The target is the DUF5666 domain-containing protein from Vibrio ishigakensis.

Target sequence: MKKVLLMFLTMSVSSFATAYWGSDGEIEFKRDIPQTSGLQILDREGGIAFKGEYIRNYTGAKVKLLGNYDRKERLMIVTDSVSPNLQLHEHKILYAMGSHDSLKSGQEFRVEVMKDSHNEEYIHTKVNEDIQKIEAGEAKVISTVKLLAPSPF

Starting binder sequence: SDEDDERLNPEVYLARIKRLSAMFMRNLNQAATLARFDKVVKYFQEFAASVGKRFRPAHAPYYRAFMARAEEVRRRLEAQ

Predicted complex (target, then binder):
Amino acid sequence: MKKVLLMFLTMSVSSFATAYWGSDGEIEFKRDIPQTSGLQILDREGGIAFKGEYIRNYTGAKVKLLGNYDRKERLMIVTDSVSPNLQLHEHKILYAMGSHDSLKSGQEFRVEVMKDSHNEEYIHTKVNEDIQKIEAGEAKVISTVKLLAPSPF
Amino acid sequence: SDEDDERLNPEVYLARIKRLSAMFMRNLNQAATLARFDKVVKYFQEFAASVGKRFRPAHAPYYRAFMARAEEVRRRLEAQ
Repeated sequence: MKKVLLMFLTMSVSSFATAYWGSDGEIEFKRDIPQTSGLQILDREGGIAFKGEYIRNYTGAKVKLLGNYDRKERLMIVTDSVSPNLQLHEHKILYAMGSHDSLKSGQEFRVEVMKDSHNEEYIHTKVNEDIQKIEAGEAKVISTVKLLAPSPF
Repeated sequence: SDEDDERLNPEVYLARIKRLSAMFMRNLNQAATLARFDKVVKYFQEFAASVGKRFRPAHAPYYRAFMARAEEVRRRLEAQ
């Protein structure tokens, strides 16, 4: 008891409960984190629906909307090219993404992005024409999904 | 409709009108039969009908050029 107590009292120079010799102080570290946004293509391939089918009937291409803040992302999907058997029907192409089921090529739209969600979206396409009027062979649609700058309005 | 036209990005949509009009013209010039010719003209007219009111002035020169060429192509195919 007496030697253990003496050793304990000697260690009280180091502050018994908190074990320090002076006053502590608060130190602040800070840095501004800028808002970021982006678009990542996760799957570049999907199927094609035709007239009479639901536009989301087949596999969609998959994208991820990147960023560190909540926003409505401004987007556009543009038809770049189509297979020969779709050339005469390109103007009948529609897209679906998020809550939108009938986007035209070049139509601007918005998708909600939440920083605490996965923010993964499927993109589907449809050629609004009777499949029996499409020449046999592989049908392809090549499209670009574009992330647009925020509208000042 | 007119409301849908207002949501279209004008720069992108005007470029699309030009590109599709060139594609239809190419298919028209390449038509080897009256059956193919009729199909190209029909689908071109469906495209023209899909052009919104705000963009019709930009499309009009392409429409006139297409229809004038279609008369020439029809005459060539009918002479075969």

Everything said here about structures and effects is a computed, plausible prediction that no experiment has verified.

The first candidate carries N27Q. In the starting design, the binder's N27, in helix 1, hydrogen-bonds to the target's helix residue Q87 and packs against L88 in the neighboring loop. With the substitution, predicted binding is stronger, so N27Q is kept. Q27 makes the same two contacts. Glutamine has the same amide group on a longer side chain, which may suit this spot a little better, but the contacts alone do not explain the gain.

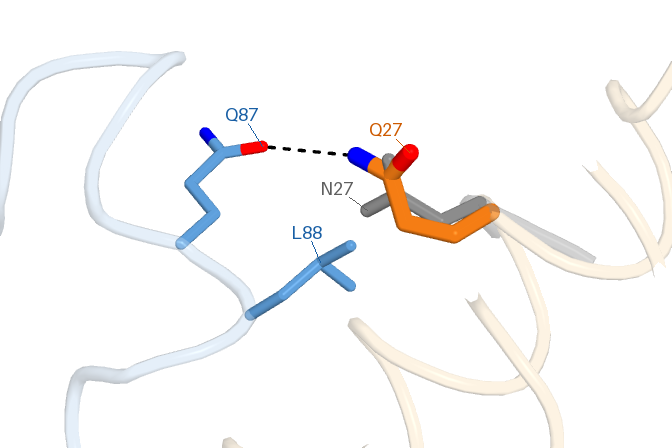
N27Q on the binder, with target residues Q87 and L88; the old side chain is gray, the new one orange and the target's residues blue. These views use one predicted model apiece and draw its polar contacts as dashes; the discussion ignores those that don't recur across predictions.

The next candidate combines L8Y/R16Q/F47V. In the best design so far, L8 in the N-terminal loop packs on the target's Q107, while R16 in helix 1 and F47 in helix 2 both lie against H91. The triple change is predicted to destabilize the complex severely, and the model no longer places the binder with confidence. None of the three is carried forward. R16Q removes a positive charge and F47V an aromatic ring, and either loss could matter, but the trial cannot separate them from each other or from L8Y.

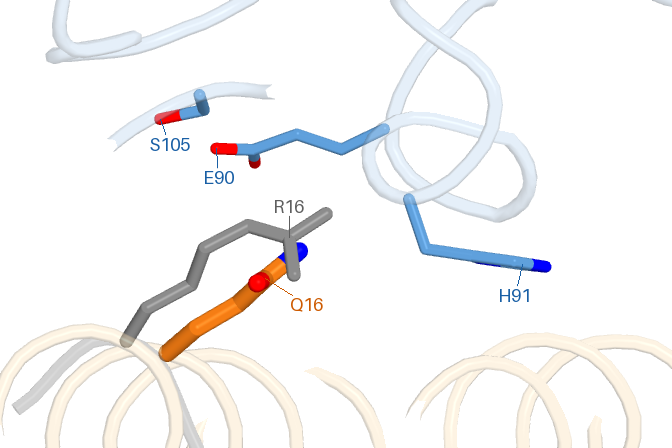
R16Q, laid onto the earlier design's pose, with target residues E90, H91 and S105.

R19F changes a helix 1 arginine whose side chain hydrogen-bonds to the backbone of the target's T79, on a strand, and forms a salt bridge with E90, on a helix. Predicted binding is far weaker, and the binding pose is lost to uncertainty. The best design so far keeps R19. Phenylalanine is large enough to fill space but has no charge to pair with E90, which probably accounts for much of the loss.

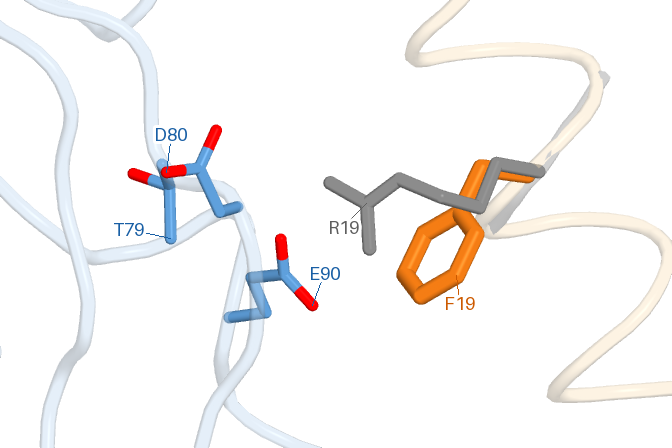
R19F, laid onto the earlier design's pose, with target residues T79, D80 and E90.

Q27H returns to the position changed at the outset. Q27 hydrogen-bonds to the target's Q87 and packs on L88. Predicted binding is essentially unchanged, and the best design so far stays as it was. H27 keeps both contacts, which fits the flat result: histidine, like glutamine, can offer a polar group to Q87 while resting against L88.

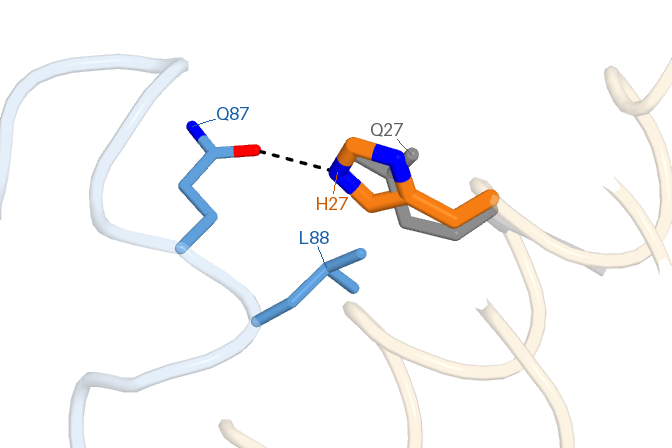
Q27H, with target residues Q87 and L88.

D4H alters the binder's N-terminal loop, where D4 makes only slight contact with the target's K104 and Q107. The candidate's predicted binding is weaker, and D4 is retained. H4 still grazes Q107 but no longer reaches K104. A likely reason is charge: aspartate is negative and suits a lysine neighbor, whereas histidine offers no negative charge.

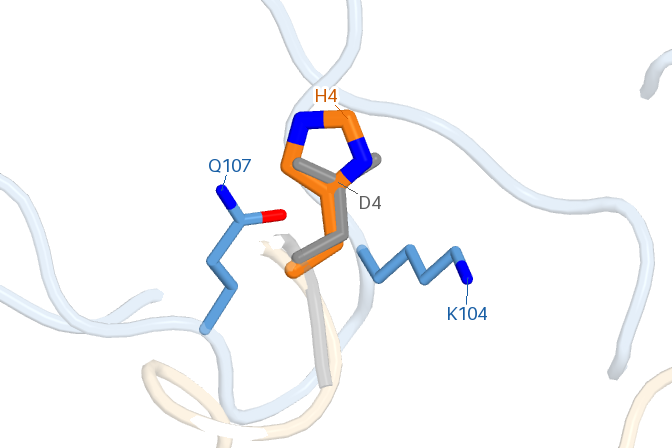
D4H, with target residues K104 and Q107.

K39L replaces a lysine in helix 2 that lightly touches the target's L88. This single substitution is predicted to stabilize the complex greatly, and it joins the best design so far. L39 itself has no lasting contact with the target. Elsewhere, the binder's E46 gains a hydrogen bond to H91 and packs against K92. Those gains may contribute, but nothing at position 39 directly explains so large an effect.

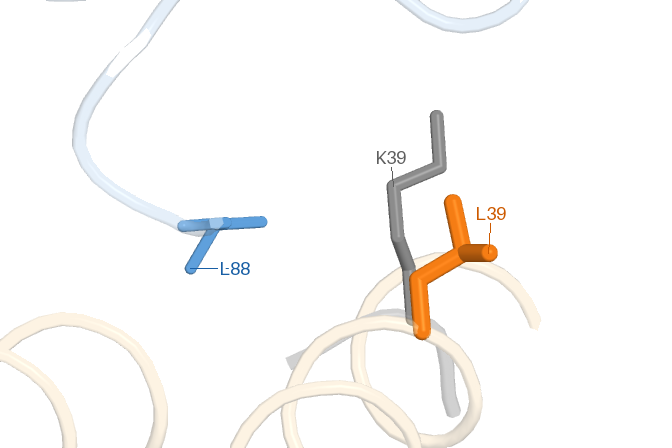
K39L, with target residue L88.

Y43K also falls in helix 2. Y43 packs on two target loop residues, L88 and H89. Predicted binding drops sharply, with no reliable placement of the binder, so Y43 stays. Lysine gives up the aromatic ring and adds a positive charge in a neighborhood that already contains the target's K92 and K133; both changes plausibly work against it.

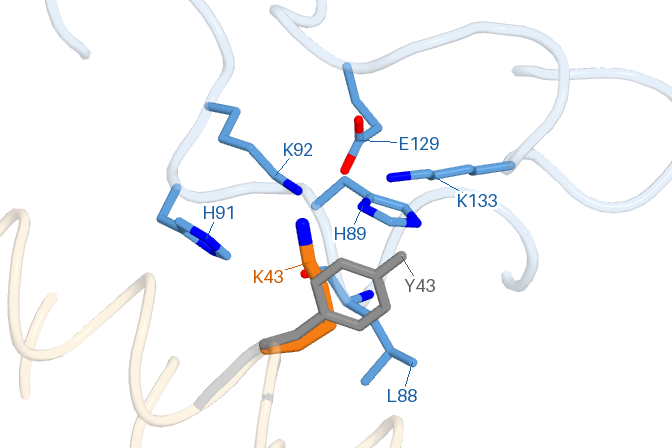
Y43K, laid onto the earlier design's pose, with target residues L88, H89, H91, K92, E129 and K133.

R19H tests another side chain in place of the arginine that bonds to the backbone of T79 and pairs with E90. The complex is predicted to be much less stable, and the substitution is not kept. H19 does hydrogen-bond to E90, but the salt bridge and the link to T79 are gone, as are E46's contacts with H91 and K92. Histidine is shorter and less reliably charged than arginine, so it is probably an incomplete substitute.

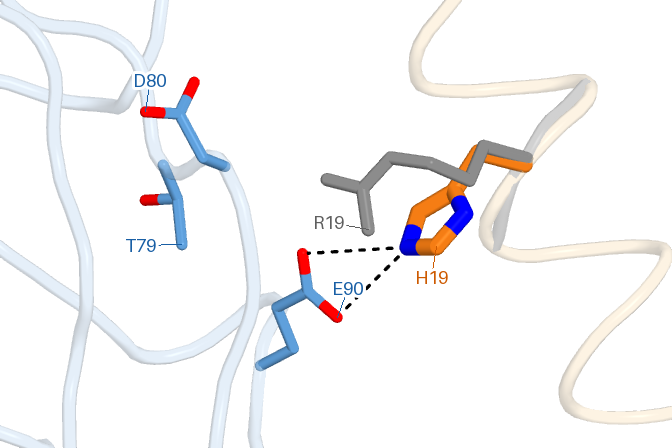
R19H, with target residues T79, D80 and E90.

L8D places an acid where L8 packs on the target's Q107, in the loop that runs through K104 and E108. Predicted binding is weaker, and L8 remains. D8 only brushes K104, G106 and Q107. The binder's E6 gains contacts with H100 and L103, while R16 loses its hydrogen bond to the backbone of E90 and its salt bridge with E90. Exchanging a nonpolar side chain for a small charged one probably costs packing that the new E6 contacts do not repay.

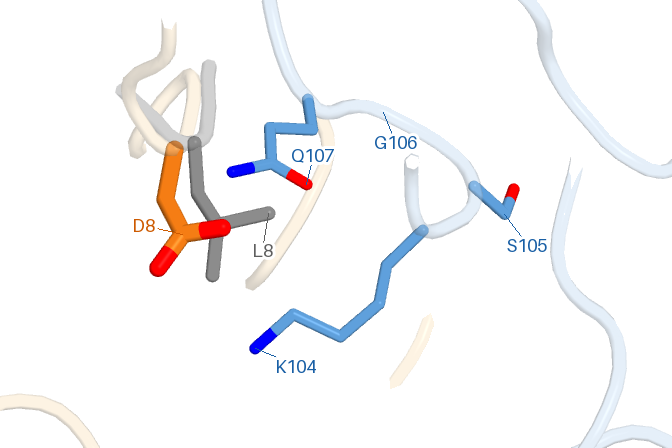
L8D, with target residues K104, S105, G106 and Q107.

The next candidate carries R7N/R16Y/Q27H. R7 shares a backbone-to-backbone hydrogen bond with the target's E108. R16 bonds to the backbone of E90, forms a salt bridge with E90, and both hydrogen-bonds to and packs on S105. Q27 bonds to Q87 and rests on L88. Together the three are predicted to strengthen binding, and all are carried forward. N7 and H27 keep the contacts of the residues they replace, whereas Y16 keeps only its packing on S105; E46 again loses its contacts with H91 and K92. The gain therefore comes despite fewer listed contacts, and it cannot be assigned to any one substitution. Q27H alone made little difference earlier, though in a design that still had K39.

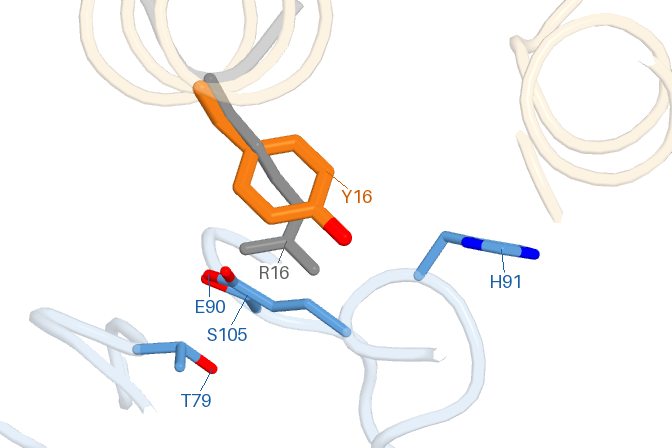
R16Y, with target residues T79, E90, H91 and S105.

R19H is now tried in this new background, where R19 still bonds to the backbone of T79 and forms its salt bridge with E90. Predicted binding is again far weaker, and R19 is kept. As before, H19 manages a hydrogen bond to E90 but loses the salt bridge and the T79 contact. The similar result in two backgrounds suggests that arginine's lasting charge and longer reach matter here.

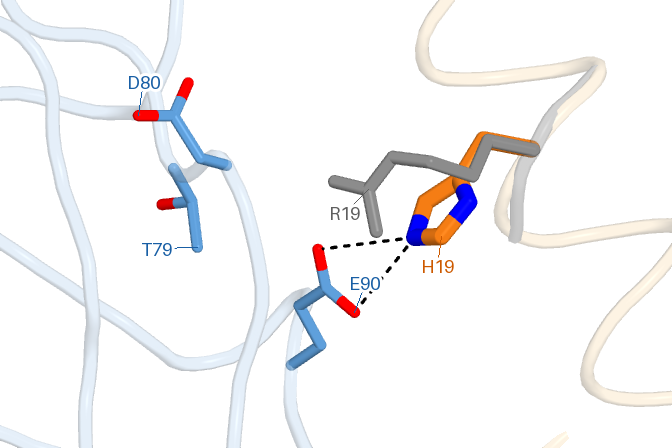
R19H in the updated design, with target residues T79, D80 and E90.

The next candidate combines E3D/L8Y/A22P. Neither E3, in the loop, nor A22, in helix 1, has a steady contact with the target; L8 packs on Q107. The combination is predicted to destabilize the complex badly, and all three substitutions are dropped. Y8 actually touches more of the target, packing on K104, G106 and Q107, while L20 loses its packing on H91. Proline tends to disrupt helices, so A22P is a reasonable suspect, but the trial does not isolate it.

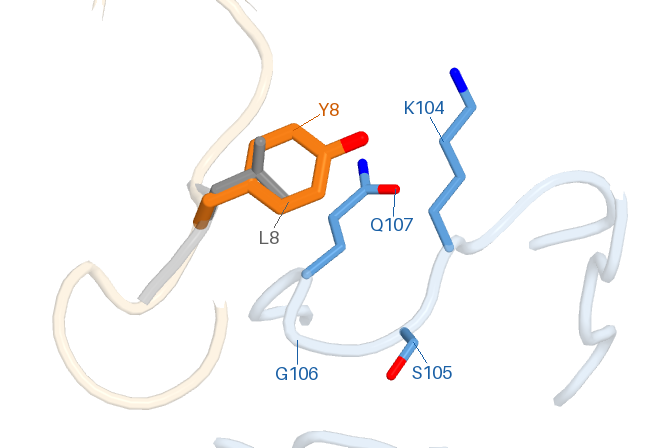
L8Y, with target residues K104, S105, G106 and Q107.

Y16M tests the tyrosine introduced in helix 1, which packs on the target's S105. Predicted binding is weaker, so Y16 remains. M16 makes no steady contact with the target. Methionine is nonpolar and flexible, and it lacks both the ring and the hydroxyl that tyrosine can present to a polar neighbor, which may be why it does less here.

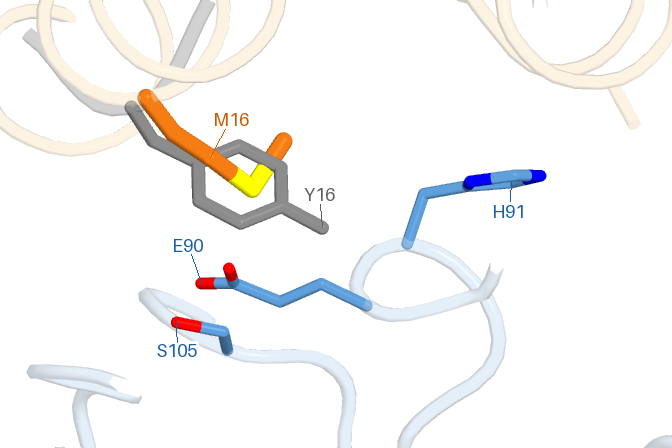
Y16M, with target residues E90, H91 and S105.

Y43V exchanges the helix 2 tyrosine, which packs on the target's L88 and H89, for a small aliphatic residue. The change is predicted to weaken binding, and Y43 is retained. V43 still packs on L88 but no longer on H89. The likely reason is size: valine is nonpolar enough for the leucine but too small to cover both residues as the aromatic ring does.

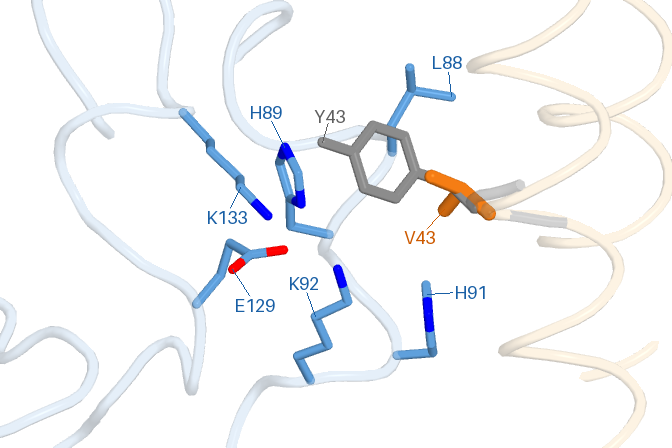
Y43V, with target residues L88, H89, H91, K92, E129 and K133.

The next candidate carries D4E/V12F/Y16H. D4 now packs on K104 and forms a salt bridge with it, V12 in helix 1 packs on the strand residues M76 and V78, and Y16 packs on S105. Predicted binding is weaker, and none of the three is adopted. E4 keeps the salt bridge but not the packing, F12 adds K146 to its two packing partners, and H16 only skims E90 and S105. The weakened contact at position 16 may contribute, but the three effects remain tangled together.

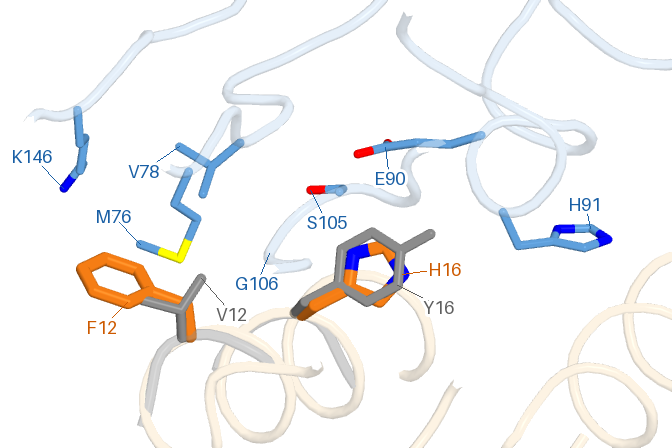
V12F and Y16H, with target residues M76, V78, E90, H91, S105, G106 and K146.

G52P lies in a binder loop, where G52 has no steady contact with the target. The substitution leaves predicted binding about where it was, and G52 is kept. P52 makes no steady contact either. The neutral result fits a position away from the interface, in a loop that apparently tolerates proline's rigidity.

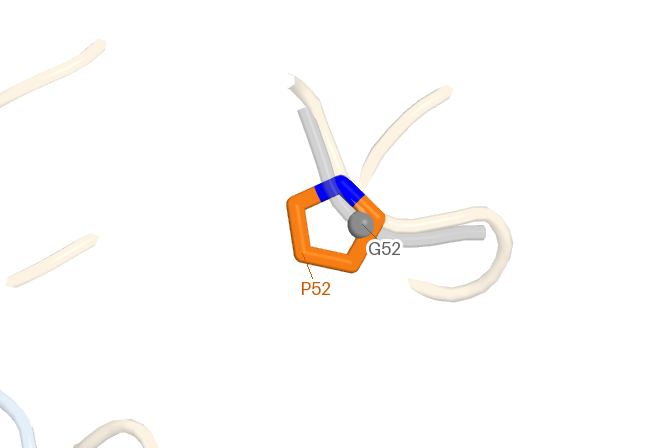
G52P, a loop substitution with no target residue close enough to be drawn.

R19V puts a small nonpolar residue in place of R19, with its hydrogen bond to the backbone of T79 and its salt bridge to E90. Predicted binding is much weaker, and the model cannot settle on a pose. R19 stays. Valine has neither charge nor a polar side-chain group, so it can replace neither interaction, the probable root of the loss.

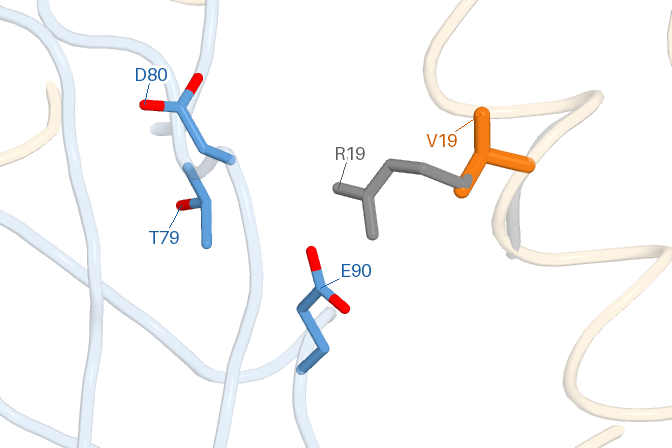
R19V, laid onto the earlier design's pose, with target residues T79, D80 and E90.

M23K changes a helix 1 methionine that packs on the target's Q87. Predicted binding is nearly the same, and the best design so far is unchanged. K23 packs on Q87, hydrogen-bonds to it and forms a salt bridge with E90. F24 also gains packing on H91, while H27 trades its hydrogen bond to Q87 for packing. Lysine's positive charge suits E90, yet the added contacts bring no clear predicted benefit; the lost H27 bond may offset part of them.

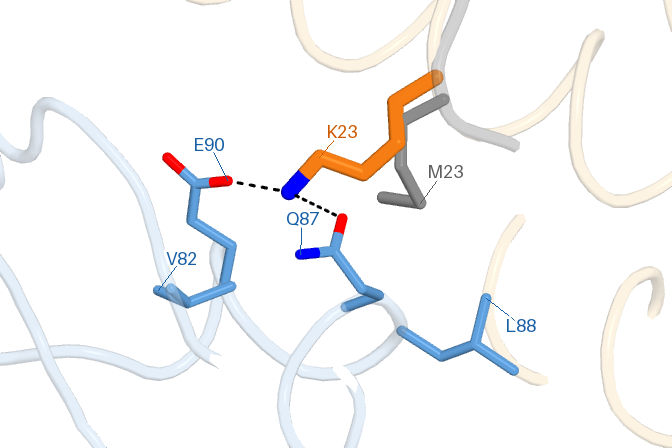
M23K, with target residues V82, Q87, L88 and E90.

L20Y replaces a helix 1 leucine that packs on the target's E90 and H91. The complex is predicted to be far less stable, and L20 is kept. Y20 still packs on both residues, but the whole binder shifts. D5 gains a salt bridge with K104, L8 packs on K104 and V12 on Q107; in exchange, N7 loses its backbone bond with E108, and N9 loses its packing on M76 and its backbone bond with G106. The bulkier tyrosine probably does not fit without displacing the binder.

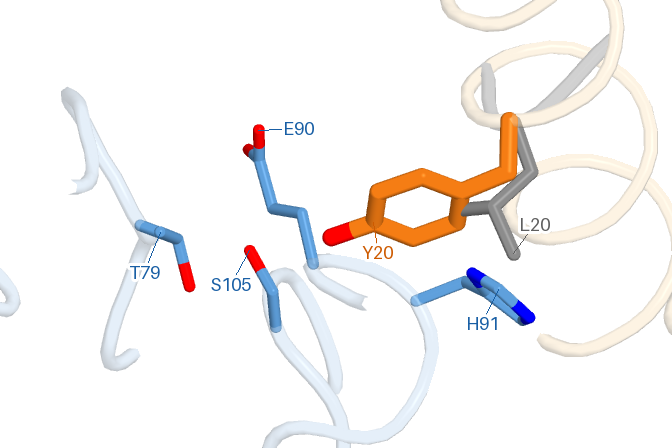
L20Y, with the old binder laid onto the new pose and target residues T79, E90, H91 and S105.

The overall best design is therefore the one that carries R7N, R16Y, N27H and K39L relative to the start, position 27 having passed through glutamine on the way to histidine. Its predicted binding is far stronger than that of the starting design.

Final binder sequence: SDEDDENLNPEVYLAYIKRLSAMFMRHLNQAATLARFDLVVKYFQEFAASVGKRFRPAHAPYYRAFMARAEEVRRRLEAQ

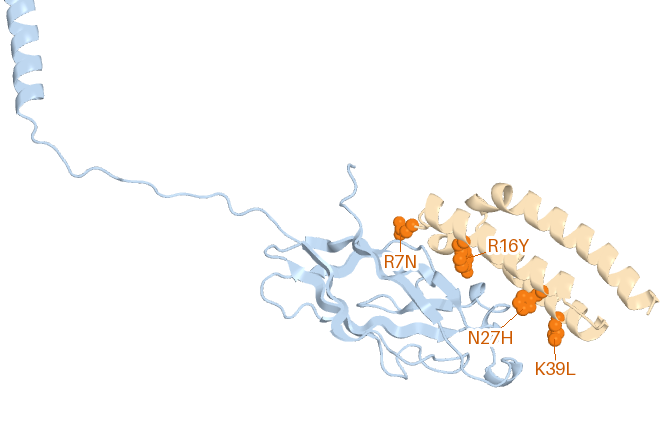
The whole final complex, with the target pale blue, the binder pale orange and the side chains that differ from the start shown as orange spheres.

What the predictions favor for this target is a binder whose first helix and preceding loop hold the strand, helix and loop residues from M76 to E108, with the second helix adding support. R19 is the clearest requirement. It calls for a long, positively charged side chain that can reach both E90 and the backbone of T79; phenylalanine, valine and histidine all fare far worse. Position 43 favors an aromatic residue over L88 and H89: valine is too small, and lysine, which brings unwelcome positive charge, does worse still. At position 20, leucine packs well on E90 and H91, while tyrosine shifts the binder.

In the N-terminal loop, position 8 favors a nonpolar leucine over aspartate; tyrosine there appeared only in combinations, so its own effect is unknown. Position 4 favors an acid near K104 over histidine, with glutamate not tested alone. Position 16 favors tyrosine over methionine, but its advantage over arginine was never isolated. Position 27 accepts glutamine or histidine beside Q87 and L88, and position 23 tolerates methionine or lysine.

Contacts are not the whole story. K39L brings a large predicted gain without a steady contact of its own, and extra contacts elsewhere do not always help. The predictions favor protecting R19, Y43 and L20, avoiding added positive charge near K92 and K133, and treating proline within helix 1 with caution, since its one trial there was part of a combination.